The surface that the antibody covered on lipoprotein spr, from Vibrionaceae, had two parts: a largely hydrophobic patch formed by helices and adjoining loops, and a polar stretch rich in lysine and arginine. All structures and binding outcomes described here were computed, and none was measured in an experiment.

The target sequence was: MYQFYNEWEGTPYRLGGTKKSGIDCSAFVQKAFVEAYKMSLPRTTRQQSKQGVEMSWSDAQQGDLVFFKTKRSTYHVGIYLGNKQFMHASTSKGVIISRIDNPYWASKFWQVRRVTM

The starting antibody Fv was: VH: QVQLVQSGGEVKKPGASVKVSCKASGYSFEDDTISWVRQAPGQGLEWMGWIIVPFGAINYEQKFQGRVTMTTDTSTGTAYMELRSLTSDDTAVYYCARSPGGRGGRRLGGAMDVWGQGTTVTVSS VL: DIQLTQSPDSLAVSLGERATINCKSSQSLDEYEDEGDGLAWYQQKPGQPPKLLIYWASTRASGVPDRFSGSGSGTDFTLTISSLQAEDVAVYYCQQYDGLPTTFGGGTKVDIK

Here is the predicted structure of the unmutated complex.
């Protein structure tokens, strides 16, 4: 995951984007799973939110998907890295690592999903 | 029975501090958001801040930034709010309230379904 | 910050008649989609803590009588008491949790005419 992150870090956000010129949150997760785990995930955040098994936050592990309810018509997804960190394509900052205990992200937290069984 | 039980009323002098406790009874609050809301005599409700317990994430309302500290002790199921440098304008009933959390995200968002009974703090010179 | 303006400040309604309370937001409450708008209504009787009536603008909380309903979206929200009962004499508050800080309206006192 960190090797994948280093390749994509700073890539700007683009709704519907799938490329280094711009990528959205679910496409970033999709590409990370293809490259790191050779797994295909659905294209949209809403579809991804239904994959795998729902986990409690206390059981979250590196590689789990973390979901947020942020804006109208927009759910948000990232990949948990441990230590309360997740990587994602942020709408304001592009591909970055953020903290789930940041008050903004904590207040928008929805669920954790484990898809790598 | 799900309850939030607060500490008793207090009389304070200007410049003092107050620390109000809020104990969860009948459930575990480890997935909750705990808000603190005050109400001065004859006035409306004023949100002071919250702590999102599972993450330890805190937001203080700007008016209280620097004067308030919100903490939890999950081993006892108790939330605390300390307000420092009291003035007569801080005379109010102080409530704790929960917004329930859980699997699948926040069920009520920031709405508060269980409230403590309130703690009256009187600040007089 | 998002300001909530309630109207009227006070309201007198005959028993069995409809009471209508308005809450207007300074900006659209559109952060959430699937649950509804981040707006709640509370009832507060003298000497008691507030009691949650409505959340997500229109969802009735558990144990709240059917005569209470919430409606509206965006900037304009309404609490309706379809047939006022004696026990409904209280102050009513709206709250937005669409943005931080969460804020309350100024309250509406409901009395029997």
């Amino acid at each position: 995951m960190y090797q994948f992150y280093n390749e994509w870090e700073g890539t700007p956000y683009r709704l519907g984007g799938t490329k280094k010129s711009g990528i959205d949150c679910s496409a970033f997760v999709q590409k990370a799973f293809v490259e790191a785990y050779k797994m295909s995930l659905p294209r949209t955040t809403r579809q991804q939110s239904k994959q795998g098994v729902e986990m409690s936050w206390s059981d979250a592990q590196q590689g789990d998907l973390v979901f947020f309810k942020t804006k109208r018509s927009t759910y948000h997804v990232g990949i948990y890295l441990g230590n309360k960190q997740f990587m994602h394509a942020s709408t304001s900052k592009g591909v970055i690592i953020s903290r789930i205990d940041n008050p903004y992200w904590a207040s928008k937290f929805w669920q954790v999903r484990r898809v790598t069984m | 029975q799900v309850q939030l039980v607060q500490s008793g009323g207090e009389v304070k002098k200007p410049g003092a501090s107050v620390k109000v406790s809020c104990k969860a009874s009948g459930y575990s609050f480890e997935d909750d958001t705990i808000s603190w809301v005050r109400q001065a005599p004859g006035q409306g409700l004023e949100w002071m801040g919250w702590i999102i317990v599972p993450f330890g994430a805190i937001n203080y309302e700007q008016k209280f930034q620097g004067r308030v500290t919100m903490t939890t002790d999950t081993s006892t199921g108790t939330a605390y709010m300390e307000l420092r440098s009291l003035t007569s304008d801080d005379t109010a009933v102080y409530y704790c309230a929960r917004s329930p959390g859980g699997r699948g995200g926040r069920r009520l968002g920031g709405a508060m379904d269980v409230w403590g009974q309130g703690t009256t703090v009187t600040v007089s010179s | 910050d998002i300001q909530l303006t309630q109207s009227p400040d006070s309201l007198a309604v005959s028993l069995g008649e409809r009471a209508t309370i308005n809450c207007k937001s300074s900006q659209s409450l559109d952060e959430y989609e699937d649950e509804g708008d981040g707006l709640a209504w509370y009832q507060q009787k003298p000497g008691q803590p507030p009691k949650l009536l409505i959340y997500w603008a229109s969802t009735r909380a558990s144990g709240v009588p059917d005569r209470f309903s919430g409606s509206g979206s965006g900037t304009d929200f309404t609490l309706t008491i379809s047939s006022l009962q004696a026990e409904d004499v209280a102050v009513y508050y709206c709250q937005q949790y669409d943005g931080l800080p969460t804020t309350f309206g100024g309250g509406t006192k409901v009395d029997i005419k």

Binder residues carry the label HC (heavy chain) or LC (light chain), and unlabelled residues belong to the target. Numbering runs sequentially along each chain and follows no antibody scheme.

At the start, CDR-H2 lay against the hydrophobic patch around Trp57, Ile100, Ala106 and Phe109, while CDR-H3 touched Glu54 and Ser56. The acidic CDR-L1 faced Arg46, Lys69, Lys71, Arg72 and Lys108. Each candidate carried one new mutation and was compared with the current lead, initially the starting antibody.

Once HC phenylalanine 55 was mutated to lysine, the antibody became a weaker binder in the prediction. The original ring, in CDR-H2, rested against Trp57, Ile100, Asp101 and Phe109, whereas the candidate could not be placed reliably on the target. Lysine might in principle have paired with Asp101, but putting a charge among the three hydrophobic residues probably cost more than it offered.

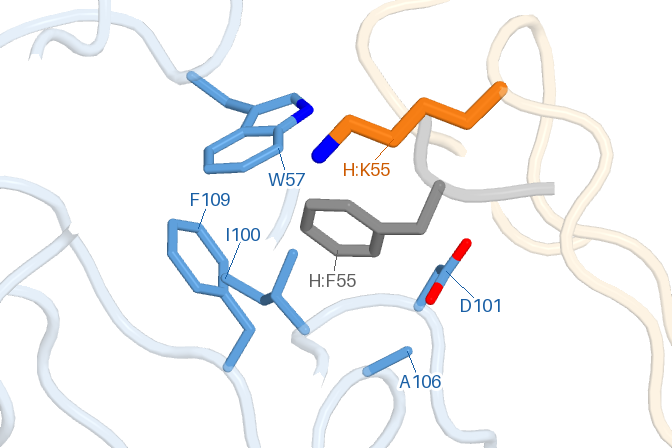
HC phenylalanine 55 (gray) to lysine (orange), laid onto the earlier pose, with target Trp57, Ile100, Asp101 and Phe109 in blue. These views use one predicted model apiece and draw its polar contacts as dashes; the text goes by what most predictions agree on, which may be fewer bonds.

Predicted binding with LC glutamate 35 changed to phenylalanine worsened. This CDR-L1 glutamate had formed a salt bridge with Lys69, and no dependable binding geometry emerged without it. A phenyl ring has neither a charge nor a polar group, so it was probably a poor substitute beside the lysine.

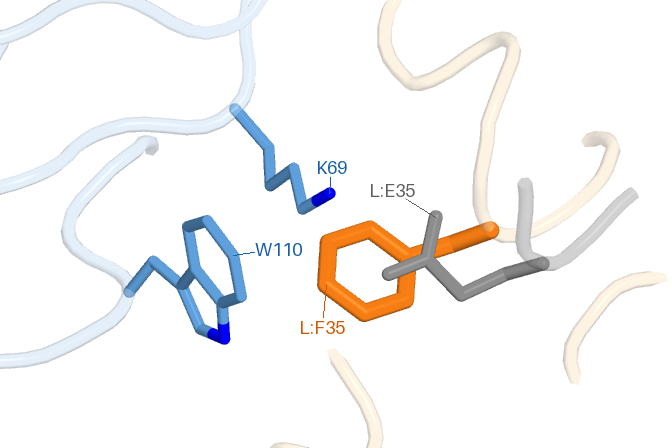
LC glutamate 35 to phenylalanine, with target Lys69 and Trp110.

For HC isoleucine 52 to arginine, the predicted outcome was a loss of affinity. The isoleucine, in CDR-H2, made a nonpolar contact with Ala106, while the arginine's position remained uncertain. A long, charged side chain was likely ill suited to a partner that offered only a methyl group.

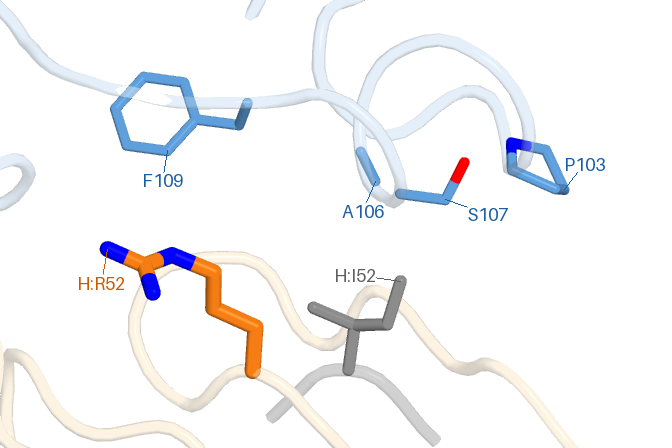
HC isoleucine 52 to arginine, with target Pro103, Ala106, Ser107 and Phe109.

After LC aspartate 34 was changed to glutamate, the antibody was expected to bind more weakly. In CDR-L1, the aspartate had both a salt bridge with Arg46 and a hydrogen bond to Tyr75. The candidate's contacts could not be established. Since the charge was preserved, the extra methylene may have moved the carboxylate away from where it could serve both partners.

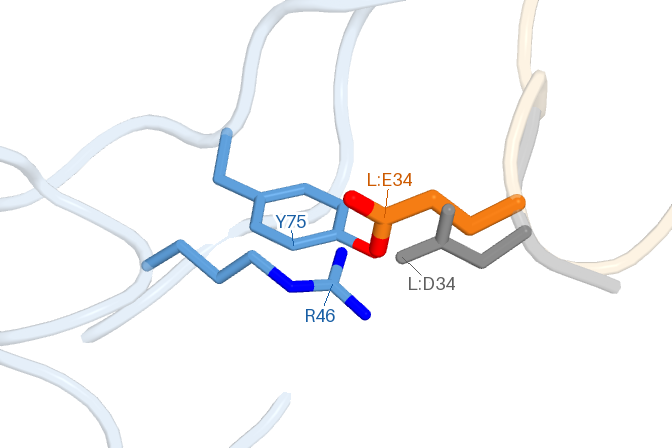
LC aspartate 34 to glutamate, laid onto the earlier pose, with target Arg46 and Tyr75.

Computed binding with HC arginine 103 mutated to asparagine declined. The arginine extended from CDR-H3 to lie against Ser56, and the candidate had no well-defined bound position. Asparagine is shorter and neutral, so lost reach or lost attraction to nearby Glu54 could have been responsible.

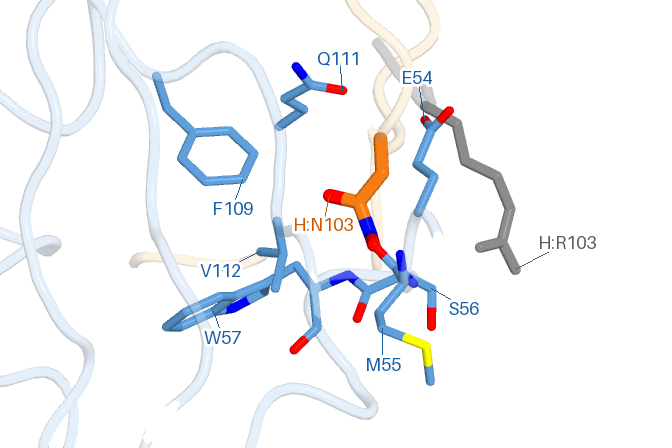
HC arginine 103 to asparagine, with target residues including Glu54, Ser56 and Trp57.

HC phenylalanine 55 to leucine brought a predicted loss of affinity. No trustworthy arrangement replaced the ring's contacts with Trp57, Ile100, Asp101 and Phe109. Leucine kept the position nonpolar, which suggested that hydrophobicity alone was insufficient and that the ring's size or flat face mattered.

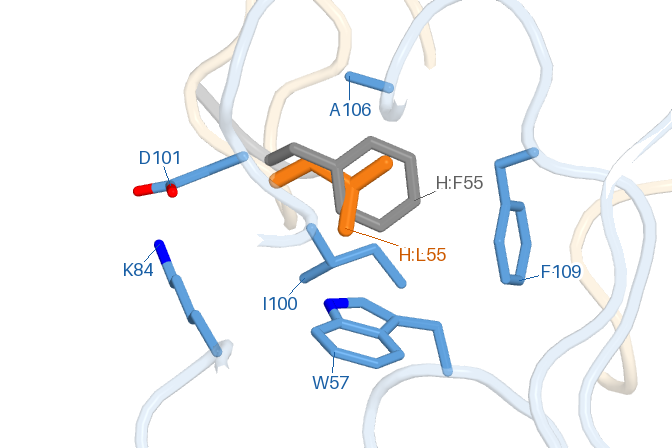
HC phenylalanine 55 to leucine, with target residues including Trp57, Ile100 and Phe109.

Once HC proline 54 was mutated to threonine, the antibody became a weaker predicted binder. This CDR-H2 proline had leaned on Trp57, and the candidate's placement was unclear. Proline both sits well against aromatic rings and restricts the backbone, so threonine may have given up a contact and loosened the loop next to HC Phe55.

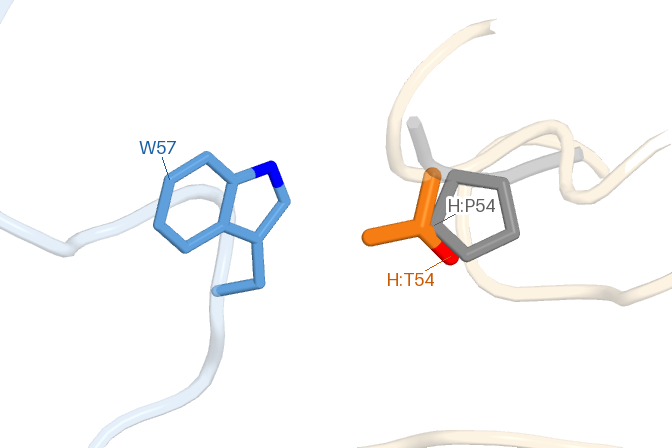
HC proline 54 to threonine, with target Trp57.

Modelled binding with HC phenylalanine 55 changed to threonine worsened. The candidate yielded no convincing complex. Small and partly polar, threonine probably could not cover the surface across Trp57, Ile100 and Phe109 that the ring had occupied.

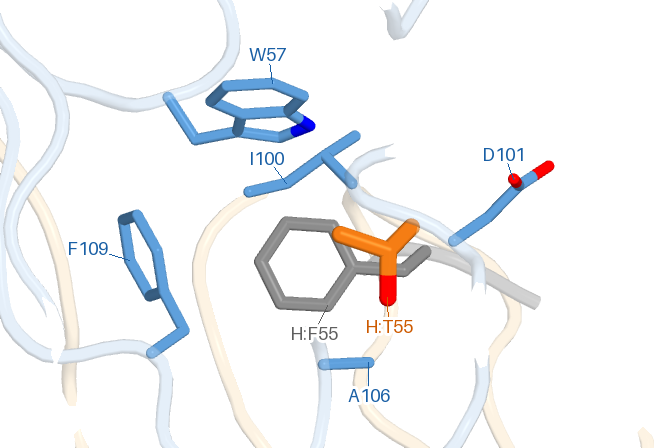
HC phenylalanine 55 to threonine, with target Trp57, Ile100, Asp101 and Phe109.

For HC isoleucine 52 to asparagine, the prediction was lower affinity. The contact with Ala106 gave way to an unresolved interface. Asparagine is uncharged and far shorter than arginine, so charge and excess length could not be the only problems here. Losing nonpolar surface was a plausible common cause.

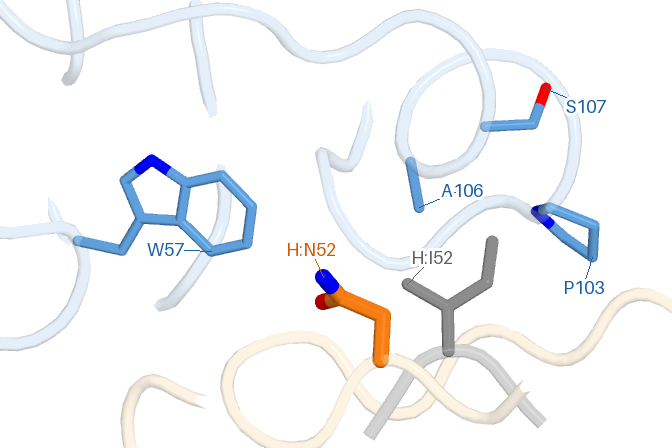
HC isoleucine 52 to asparagine, with target Trp57, Pro103, Ala106 and Ser107.

With HC phenylalanine 55 mutated to valine, the antibody was computed to bind less tightly. Where the ring had reached across the hydrophobic patch, valine could not be located with confidence. It resembles threonine in shape but lacks the hydroxyl, so removing polarity did not appear to make a short side chain adequate.

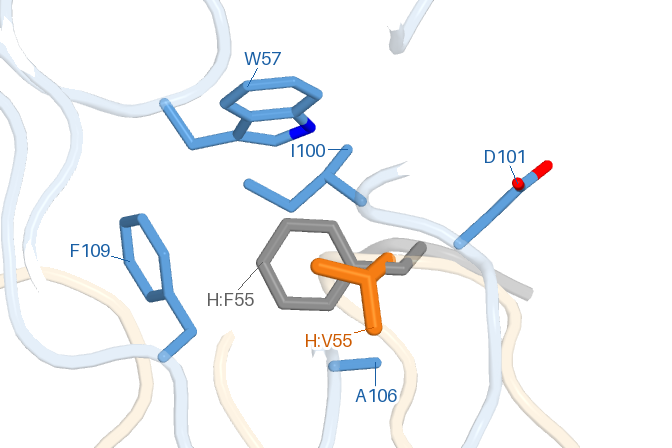
HC phenylalanine 55 to valine, laid onto the earlier pose, with target Trp57, Ile100 and Phe109.

Predicted binding with HC phenylalanine 55 changed to tyrosine weakened. Although the aromatic ring remained, the candidate did not settle reliably against the patch. The added hydroxyl may have lacked room or a hydrogen-bonding partner, though no contacts were available to confirm either explanation.

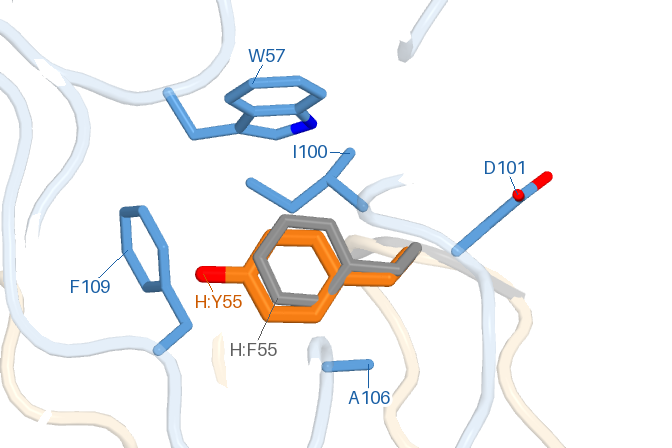
HC phenylalanine 55 to tyrosine, laid onto the earlier pose, with target Trp57, Ile100, Asp101 and Phe109.

The computed result of HC phenylalanine 55 to isoleucine was a loss of affinity. The bound arrangement was again uncertain. Like leucine, isoleucine offered branched hydrocarbon in place of a flat ring, and it probably fitted less well against Trp57 and Phe109.

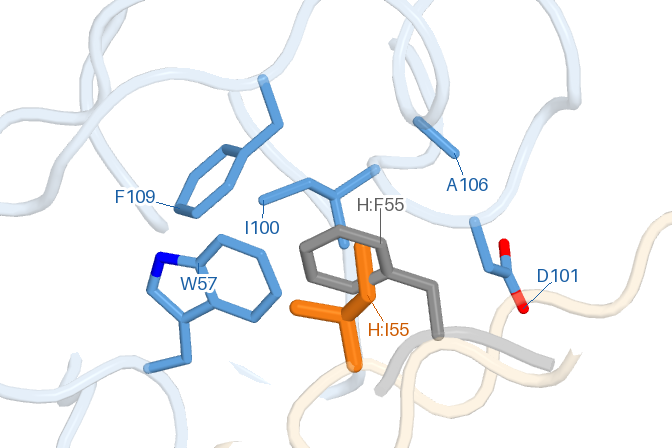
HC phenylalanine 55 to isoleucine, with target Trp57, Ile100, Asp101 and Phe109.

Once HC isoleucine 52 was mutated to threonine, the antibody was predicted to be a weaker binder. The packing against Ala106 had no clear counterpart in a complex too uncertain to interpret. Threonine retains isoleucine's branching but is smaller and more polar, supporting the inference that this position needed nonpolar bulk.

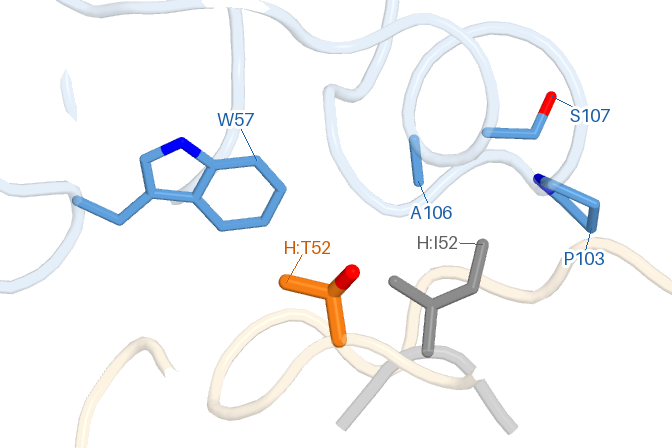
HC isoleucine 52 to threonine, with target Trp57, Pro103, Ala106 and Ser107.

Predicted binding with HC glycine 105 changed to isoleucine held at about the same level. The CDR-H3 glycine had only grazed Trp110, and the isoleucine made no consistent contact with the target. Elsewhere, HC Pro54 gained a backbone hydrogen bond to Trp57. The added hydrophobic bulk apparently found no surface to bury, and the starting antibody remained the current lead.

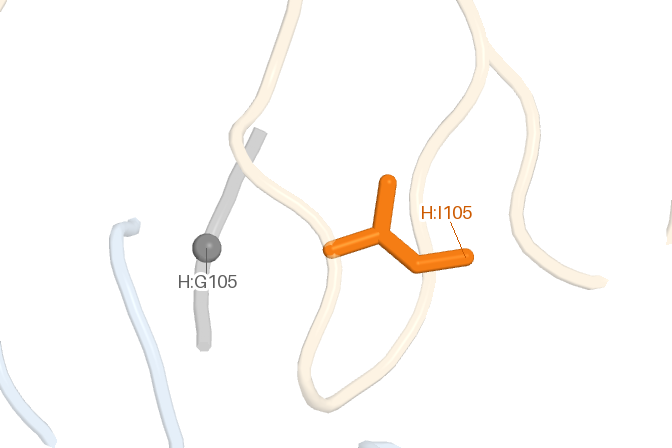
HC glycine 105 to isoleucine, with the earlier binder laid onto the new pose and no target residue close enough to draw.

For LC glutamate 33 to aspartate, the predicted outcome was a gain of affinity. The CDR-L1 glutamate had touched Ser73 and hydrogen-bonded to it. The aspartate lay against Arg72 instead, while neighbouring LC Asp34 gained a backbone hydrogen bond to Ser73. Shortening the side chain while keeping its charge may have let the loop sit more snugly along this basic stretch. The candidate became the current lead, and LC Asp33 was carried forward.

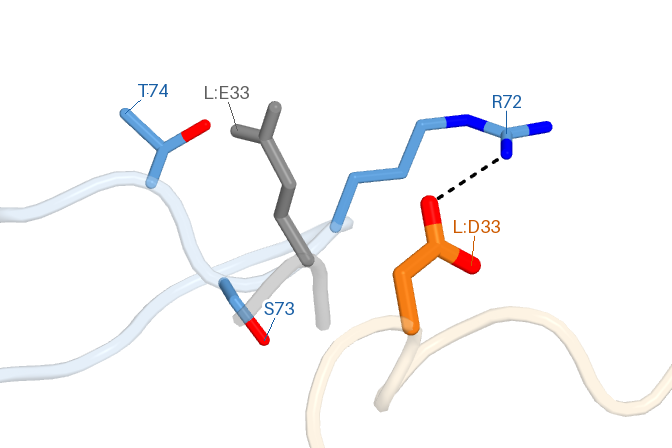
LC glutamate 33 to aspartate, with target Arg72, Ser73 and Thr74.

Once LC glutamate 31 was mutated to phenylalanine, the antibody became a far weaker binder in the prediction. In the current lead, this CDR-L1 glutamate rested on Lys71, formed a salt bridge with Lys108 and shared a backbone-to-backbone hydrogen bond with Arg72. The candidate could not be positioned with any certainty. Removing the charge and adding a bulky ring probably disturbed several of these interactions together, and the mutation was not kept.

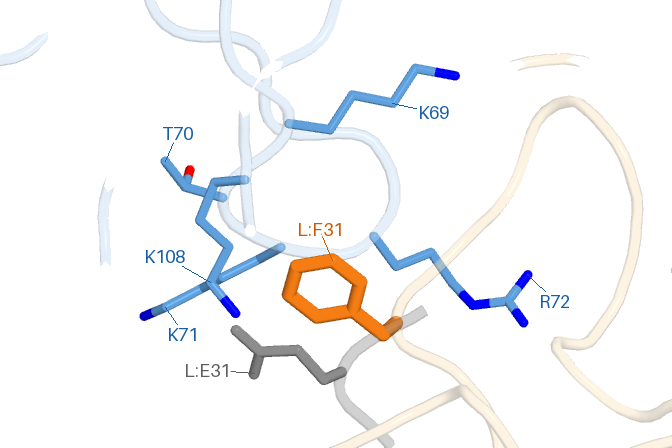
LC glutamate 31 to phenylalanine, with target residues including Lys71, Arg72 and Lys108.

Predicted binding with LC proline 101 changed to threonine improved greatly. Neither residue at this CDR-L3 position made consistent contact with the target, but the interface shifted elsewhere. LC Leu100 came to rest on Tyr104, HC Trp50 met Pro103, and LC Glu35 gained a hydrogen bond to Ser73. In exchange, HC Pro54 lost its packing against Trp57, HC Gly104 its backbone hydrogen bond to Glu54, and LC Asp30 its salt bridge with Arg72. Releasing proline's backbone constraint may have helped the antibody reach the helix bearing Pro103 and Tyr104, although the contacts alone did not establish that mechanism. This candidate became the current lead.

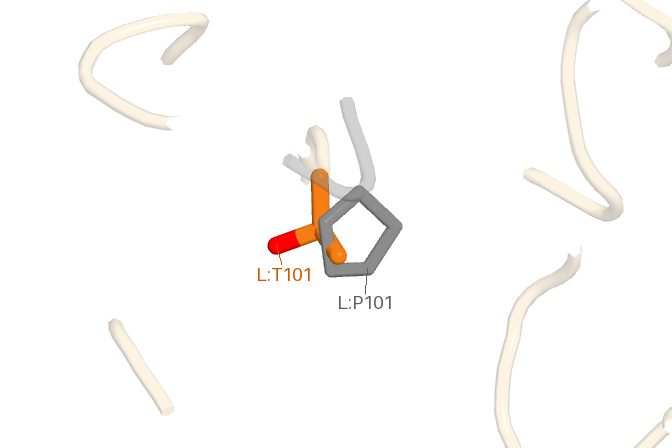
LC proline 101 to threonine, with no target residue close enough to draw.

The best design overall therefore carried two mutations, LC glutamate 33 to aspartate and LC proline 101 to threonine. It was predicted to bind far better than the starting antibody, and its interface was modelled with confidence.

Its sequence was: VH: QVQLVQSGGEVKKPGASVKVSCKASGYSFEDDTISWVRQAPGQGLEWMGWIIVPFGAINYEQKFQGRVTMTTDTSTGTAYMELRSLTSDDTAVYYCARSPGGRGGRRLGGAMDVWGQGTTVTVSS VL: DIQLTQSPDSLAVSLGERATINCKSSQSLDEYDDEGDGLAWYQQKPGQPPKLLIYWASTRASGVPDRFSGSGSGTDFTLTISSLQAEDVAVYYCQQYDGLTTTFGGGTKVDIK

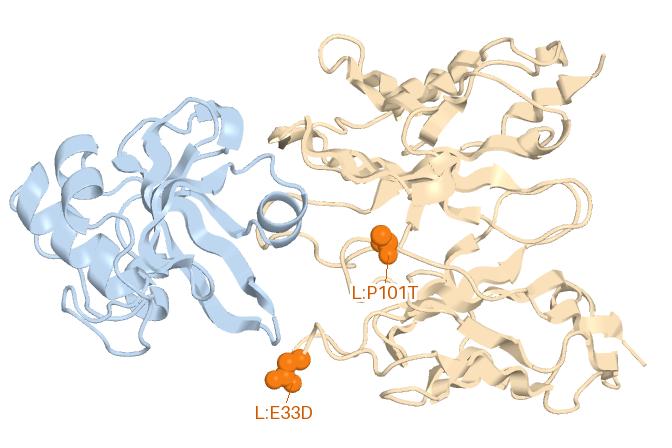
The whole final complex, with the target in pale blue, the binder in pale orange and the mutated side chains, LC Asp33 and LC Thr101, as orange spheres.

On the hydrophobic patch, the predictions favored a closely fitting, nonpolar CDR-H2. In the final design, HC Phe55 lay against Trp57, Ile100, Asp101, Ala106 and Phe109 and made a backbone hydrogen bond to Lys84. Phenylalanine was preferred to every replacement tried, even tyrosine. HC Ile52, against Ala106 and Ser107, was preferred to polar or charged residues, and HC Pro54, which ended with a backbone hydrogen bond to Trp57, was preferred to threonine. Nearby, the long, basic HC Arg103 paired with Glu54.

Along the basic stretch, the predictions favored an acidic CDR-L1. LC Glu31 engaged Lys71, Arg72 and Lys108, and LC Asp30 paired with Lys71. Length mattered as well as charge, since aspartate was preferred to glutamate at both LC 33 and LC 34. The exact partners were less fixed: LC Asp34 and LC Glu35 began with salt bridges to Arg46 and Lys69, respectively, but both ended at Ser73.

In CDR-L3, the predictions favored threonine over proline at LC 101, a position without a steady contact of its own, with LC Leu100 and HC Trp50 supplying nonpolar contacts to Tyr104 and Pro103. They disfavored replacing the salt-bridging acids of CDR-L1 with aromatic rings, shortening HC Arg103 to a neutral amide, putting polar groups on the CDR-H2 side chains that met the patch, and altering the ring of HC Phe55.